# Substitutions in an antibody Fv against a Prevotellaceae thioesterase superfamily protein

The starting design was an antibody Fv with no reliably predicted position on its target, a thioesterase superfamily protein from Prevotellaceae. All structures and binding effects here came from computation rather than measurement. Residues are numbered sequentially along each chain.

Target: MTDHELKIEYHHSMPIQLRWMDADAFGHVNNTMYFQYYDTAKMDYFRKVCHEITDKYAIVTVHLDANFMHQVYTKDDEVIVRSAITHIGHTSFTFRQELVGKDGEVKCIGETIMVLFDTDKEKTVAFTPEWRVMIERFEGRKL

Starting design: VH: EVQLVESGGVLVKPGGSLKLSCAASGFTFSSYFMSWVRQTPEKRLEWVATIWPNGDRTYYTDDVKGRFTVSRDNARNNLFLQMSHLRSEDTGIYYCSRQNPEGALDFWGRGTTLTVSS VL: DIQMTQSPTSLSVSVGETVTITCRISENIDGMLAWYQQKEGKSPQLLVYAASNLADGVPSRFSGSGSGTQYSLKINSLQSEDFGNYYCQHYELVSSTFGGGTKVEIK

Modelled complex:
Amino acid sequence: MTDHELKIEYHHSMPIQLRWMDADAFGHVNNTMYFQYYDTAKMDYFRKVCHEITDKYAIVTVHLDANFMHQVYTKDDEVIVRSAITHIGHTSFTFRQELVGKDGEVKCIGETIMVLFDTDKEKTVAFTPEWRVMIERFEGRKL
Amino acid sequence: EVQLVESGGVLVKPGGSLKLSCAASGFTFSSYFMSWVRQTPEKRLEWVATIWPNGDRTYYTDDVKGRFTVSRDNARNNLFLQMSHLRSEDTGIYYCSRQNPEGALDFWGRGTTLTVSS
Amino acid sequence: DIQMTQSPTSLSVSVGETVTITCRISENIDGMLAWYQQKEGKSPQLLVYAASNLADGVPSRFSGSGSGTQYSLKINSLQSEDFGNYYCQHYELVSSTFGGGTKVEIK
């Protein structure tokens, strides 16, 4: 991740309810759960921005990077995931996501590169011009 | 720096078996699709096998189905190709390769040479 | 099955000339095409992916173009280090097919 990417303007956010089962014996949310929160938010993003994509195709992670900055505790009950698509390739796209606590503090920054995949045909799926426009319109910039 | 180093290629008689290895370093190995590609003596490139980042799914060219098995050890950053019932047509240089997010092969190892001959 | 025809099979050219290599595919591949360079005694290296995206570190004298069933690699002002073999590839996430290759050699 580069320094200029840390200034992402987020137009999507989703509250995530924290569950007792997400944590260890000390109340720390397991770091692997952050990725599940991110995945939940990705599905919500597409439902709001371009549901046709996830109605038809799987999104497959082909690269993942994350910075774990602060602990999350289940006693906080809720965190917010902010999500943006920062790049659209030919068949790939990049999410940038922040996990934000009640105190407004960023707990984890994630970056995932993903592809659209037709599981029945076992083929990657190229973005249509229409899908690109819908995402760019939502993000307010060319991608 | 990304490095892929293949090993295990030798002279083998037809019908024999062999396991190739590829040691990976300089990147998060477990996050990438990996492929085996071979180069024939005539310099043709042929895709052999692909494996998912977590190792759960594998894919093979038709010529090698049932004879070759690709696997990975993400804890040790190794990719493997187990080969059996080897034929003279399997002779070539075997490359370990990494897929970029679009599916193209952005890094290739140095190759290991397999010769299948009487 | 996808059939790929790469042409020409070989070229004899001088440094400074412009080279064009063509790859034709039996069906529309939606730009899922890469180009590789292999110098004598070395492994292949990615030049272009997604038909026209230059891989990191590749000189700007290389360019890819095309769509549908026909794609081209162009080398403007060929340099001495550019001699070798060139391959096109139709790639998918879980499979691929390579063209037959083009040898580019000094005249």

## Heavy-chain Y32N + light-chain D30N

The binder bearing heavy-chain Y32N + light-chain D30N was predicted to stick less well than the starting design. It lost an aromatic ring from CDR-H1 and a negative charge from CDR-L1. Neither design docked convincingly, so contacts could not explain the decline.

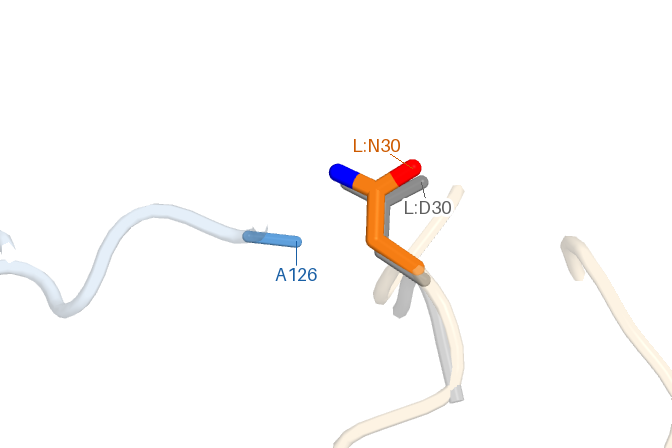
Light-chain D30N near target A126, with the old side chain gray, the new one orange and target residues blue. Dashes in these pictures mark polar contacts in a single prediction; the text counts only contacts that most of the models share.

## Heavy-chain P101Y

In complex with the target, the heavy-chain P101Y variant was predicted to bind less favorably than the starting design. Replacing a rigid CDR-H3 proline with a large aromatic residue left the placement uncertain and the cause unclear.

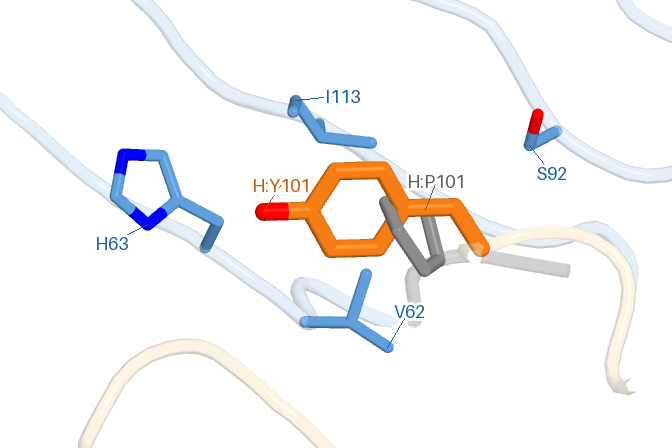
Heavy-chain P101Y with target V62, H63, S92 and I113.

## Light-chain D30N + L93M

Introducing light-chain D30N + L93M lowered predicted binding. CDR-L1 again lost a charge, while CDR-L3 gained a more flexible hydrophobic side chain. There was still no dependable interface to interpret, and the starting design was kept.

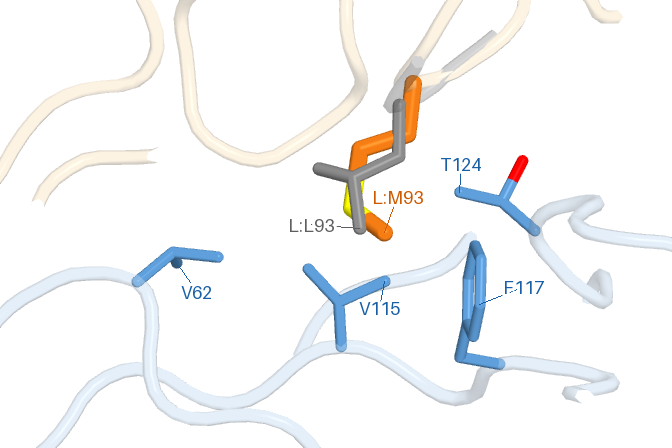
Light-chain L93M with target V62, V115, F117 and T124.

## Heavy-chain P53L

With heavy-chain P53L, the modelled binder gripped the target far better and became the best design so far. A definite pose emerged, with the new CDR-H2 leucine against T61 on a target strand. Nearby, heavy-chain W52 met target V60, and heavy-chain F33 met target V62.

Leucine may have supplied useful nonpolar reach, while removing proline may have let the loop adjust.

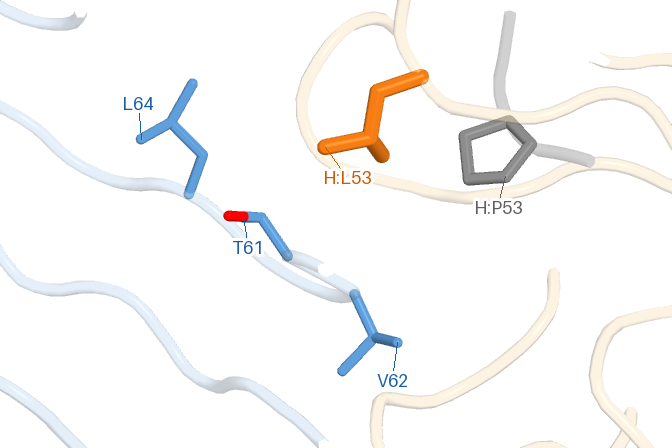
Heavy-chain P53L with target T61, V62 and L64.

## Heavy-chain F33L + P101R

The binder bearing heavy-chain F33L + P101R was predicted to stick far less well than the best design so far. Heavy-chain F33 had rested on target V62, and heavy-chain P101 on target H63 and I113. With both replaced, the pose became uncertain. Neither substitution could be blamed individually, and the design was dropped.

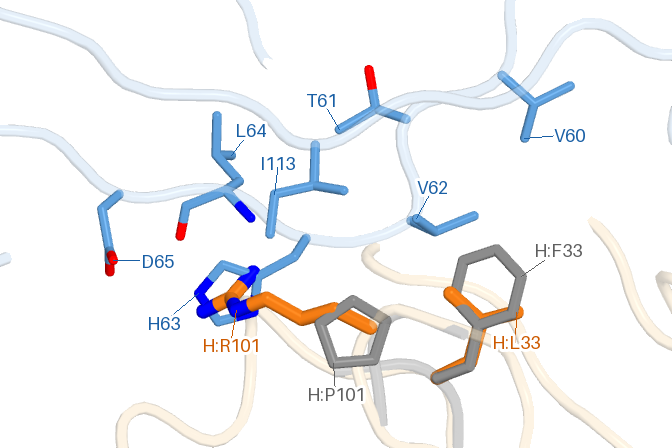
Heavy-chain F33L + P101R laid onto the earlier design's pose, with target V62, H63 and I113.

## Heavy-chain F33L + W52F + light-chain L93W

The heavy-chain F33L + W52F + light-chain L93W variant was computed to bind more favorably and became the best design so far. Heavy-chain L33 kept the contact with target V62, while heavy-chain F52 reached V62 as well as V60. Light-chain W93 covered target V62, V115 and T124, where leucine had touched V60, V115 and F117.

Heavy-chain S31 gained a backbone-to-backbone hydrogen bond with target L64, and both it and heavy-chain L53 now leaned on that residue. Heavy-chain E102 lost hydrogen bonds to target T91 and S92, and light-chain E27 lost a salt bridge to target K123. A closer fit along the strand plausibly outweighed those losses, though no single substitution could claim the gain.

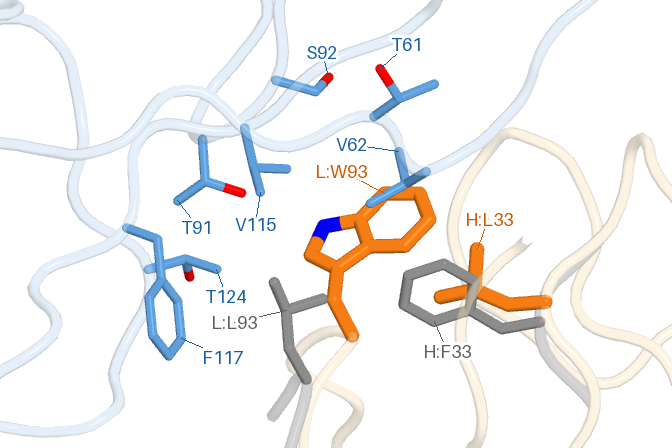
Light-chain L93W and heavy-chain F33L with target T61, V62, V115 and T124.

## Light-chain D30S

Introducing light-chain D30S left predicted binding about level with the best design so far, which was retained. Serine still touched target H90 but lacked aspartate's hydrogen bond, and light-chain M32 lost contact with H90. These interactions with a target loop apparently contributed little.

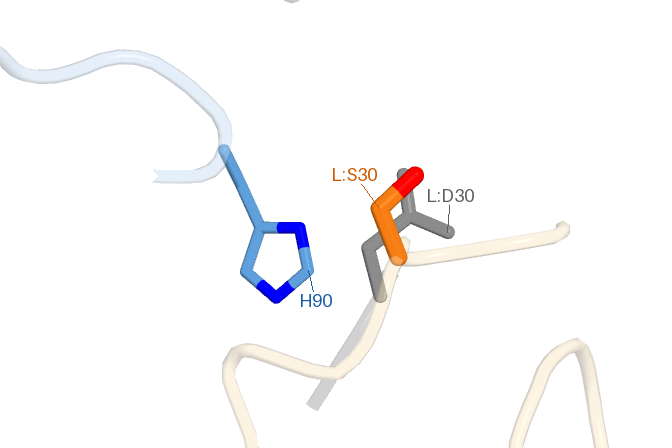
Light-chain D30S with target H90.

## Heavy-chain S31G + Y59P + light-chain E92S

With heavy-chain S31G + Y59P + light-chain E92S, the modelled grip was about the same, and the substitutions were not kept. Heavy-chain G31 preserved the backbone hydrogen bonds to target H63 and L64 but lost serine's other contacts with L64.

Heavy-chain position 59 let go of target F117, and light-chain position 92 lost its faint contact with target T124. Heavy-chain L53 also left target L64, and light-chain M32 left target H90. Tolerance of so many losses suggested that these contacts were secondary.

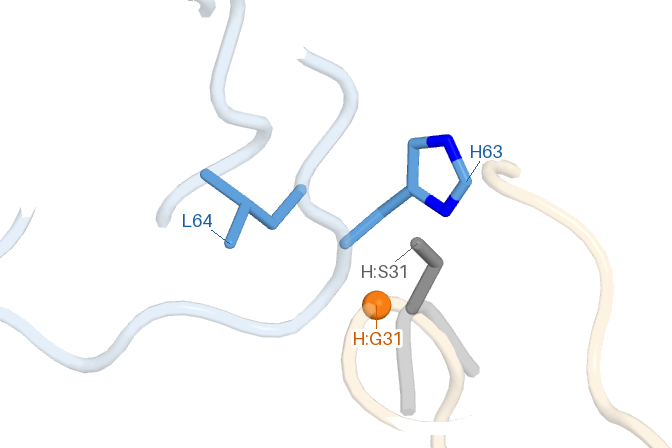
Heavy-chain S31G with target H63 and L64.

## Heavy-chain L33Y

The binder bearing heavy-chain L33Y was predicted to stick far less well than the best design so far and was discarded. Leucine had sat against target V62, whereas tyrosine left no trustworthy pose. Phenylalanine had fitted here earlier, so the ring alone was an unlikely cause. The added hydroxyl may have suited this nonpolar spot poorly, or the altered neighbors may have left less room.

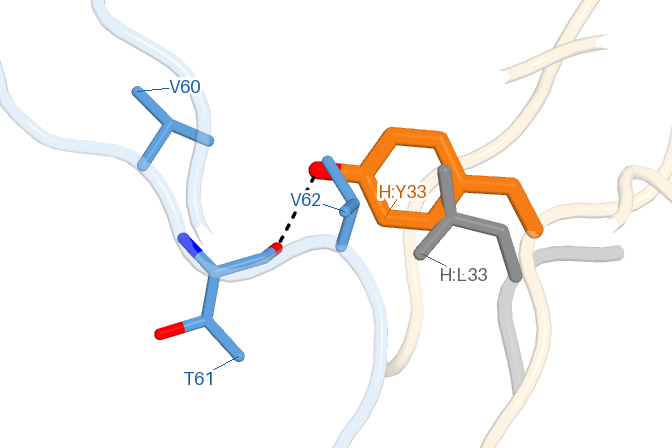
Heavy-chain L33Y with target V60, T61 and V62.

## Heavy-chain S31E + L33G + L53I

In the modelled complex, the heavy-chain S31E + L33G + L53I variant was predicted to bind less favorably than the best design so far and was set aside. Heavy-chain E31 kept the backbone hydrogen bonds but brought a negative charge close to target D65. Heavy-chain G33 only grazed target V62, and heavy-chain I53 touched just T61, where leucine had also reached V62 and L64. Repulsion and thinner packing could both have contributed.

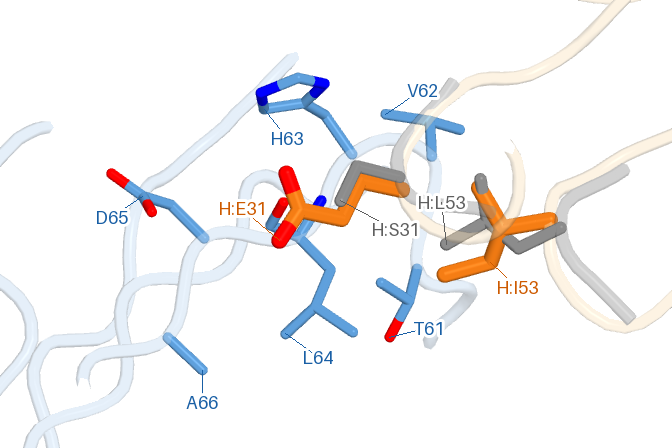
Heavy-chain S31E + L53I with target T61, V62, L64 and D65.

## Heavy-chain L53Q + light-chain I29L

Introducing heavy-chain L53Q + light-chain I29L lowered predicted binding, so neither was kept. Glutamine stayed against target T61 and V62 and hydrogen-bonded to their backbone, but both it and heavy-chain S31 lost packing against target L64. Light-chain position 29 made no lasting contact in either design.

A polar group must shed water to bind, so the new hydrogen bonds may not have repaid the lost hydrophobic contact.

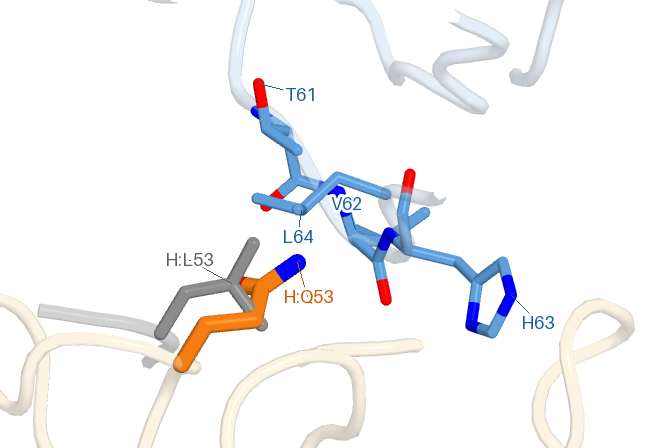
Heavy-chain L53Q with target T61, V62 and L64.

## Heavy-chain S31P + L33S

With heavy-chain S31P + L33S, the modelled binder gripped less well than the best design so far and was dropped. Heavy-chain P31 retained the backbone hydrogen bonds but lost serine's other contacts with target L64. Heavy-chain S33 traded packing on target V62 for a hydrogen bond to its backbone. Contact with target T124 shifted from light-chain W93 to V94.

Since glycine at heavy-chain position 31 had shed similar contacts in a design that held level, uncovering V62 seemed the likelier cost.

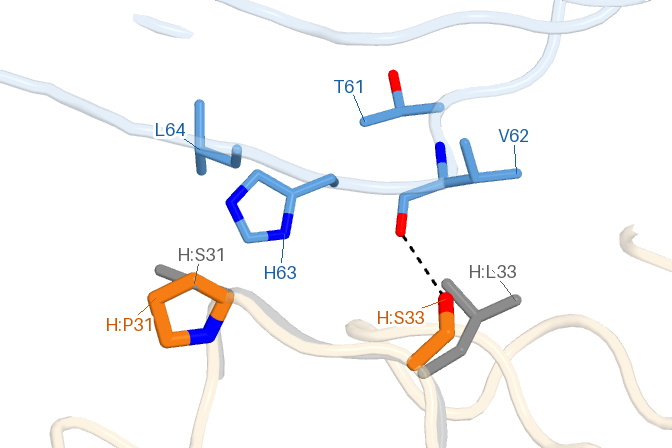
Heavy-chain S31P + L33S with target V62, H63 and L64.

## Light-chain D30R + W93V

The binder bearing light-chain D30R + W93V was predicted to stick far less well than the best design so far, which stood. The pose changed. Light-chain R30 left target H90 for H51 and a salt bridge with D55, while light-chain V93 met target V133 and M134 instead of V62, V115 and T124. Losing tryptophan's broad surface may have loosened the original placement, although arginine could also have driven the move.

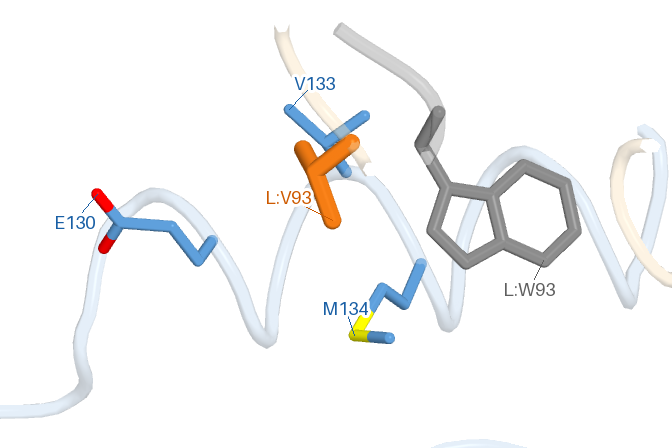
Light-chain W93V with target E130, V133 and M134, the old binder laid onto the new pose.

## Heavy-chain R57W + light-chain E27Q + M32Q

The heavy-chain R57W + light-chain E27Q + M32Q variant was computed to bind less favorably than the best design so far and was not kept. Tryptophan retained arginine's contact with target V60 and added F117 and T119, while heavy-chain Y59 gained target E122. Light-chain Q32 merely brushed target H90 and T91, where methionine had packed against H90. Light-chain position 27 stayed out of steady contact. These changes did not clearly explain the decline.

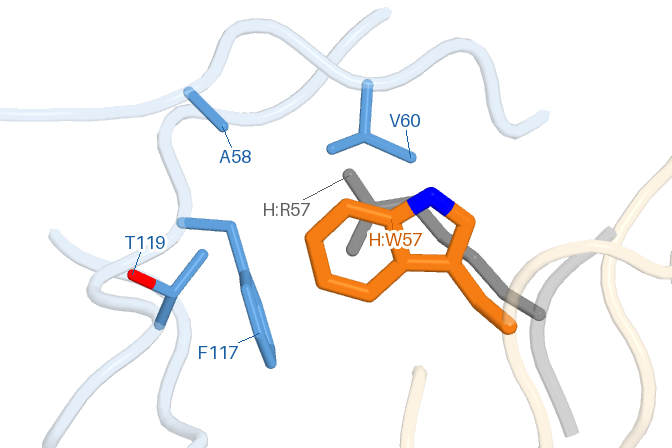
Heavy-chain R57W with target V60, F117 and T119.

## Heavy-chain S31Y + P101R

Introducing heavy-chain S31Y + P101R raised predicted binding over the best design so far, and both were kept. Tyrosine preserved the backbone hydrogen bonds and lay across target L64 and D65, although serine's extra hydrogen bond and the heavy-chain L53 contact with L64 disappeared. Arginine kept proline's contact with target H63, reached I113 and formed a salt bridge with E111.

Arginine's long chain and charged tip plausibly suited this mixed surface. However, P101R had also appeared in a design that lost its pose, so any benefit probably depended on its surroundings.

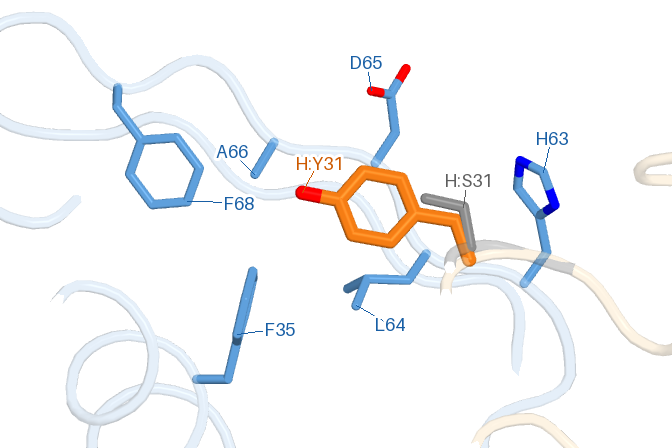
Heavy-chain S31Y with target H63, L64, D65 and F68.

## What the target wants from a binder

The best design overall carried heavy-chain S31Y + F33L + W52F + P53L + P101R and light-chain L93W. Its interface was confidently modelled, and its predicted binding was far better than at the start.

Final design: VH: EVQLVESGGVLVKPGGSLKLSCAASGFTFSYYLMSWVRQTPEKRLEWVATIFLNGDRTYYTDDVKGRFTVSRDNARNNLFLQMSHLRSEDTGIYYCSRQNREGALDFWGRGTTLTVSS VL: DIQMTQSPTSLSVSVGETVTITCRISENIDGMLAWYQQKEGKSPQLLVYAASNLADGVPSRFSGSGSGTQYSLKINSLQSEDFGNYYCQHYEWVSSTFGGGTKVEIK

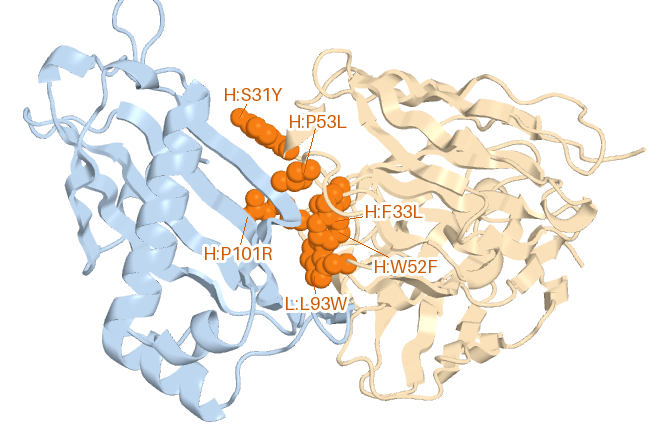
The final complex, with the target pale blue, the binder pale orange and side chains that differ from the start as orange spheres.

The predictions favored hydrophobic cover over the target strand from V60 to L64. Heavy-chain L33, F52 and light-chain W93 converged on target V62, with the tryptophan also covering V115 and T124 and hydrogen-bonding to T91. Heavy-chain L53, against target T61, was the only substitution predicted to help on its own.

Further along, the favored arrangement had heavy-chain position 31 hydrogen-bonding through its backbone to target H63 and L64, with an aromatic side chain over L64 and D65. Beside it, a long, positive residue at heavy-chain position 101 met target E111. The hydrogen bond to target H90 appeared dispensable.

The predictions disfavored tyrosine at heavy-chain position 33. Less certainly, because these came in combinations, they disfavored tiny residues there, isoleucine or glutamine at heavy-chain position 53, a negative charge beside target D65, and a small side chain at light-chain position 93.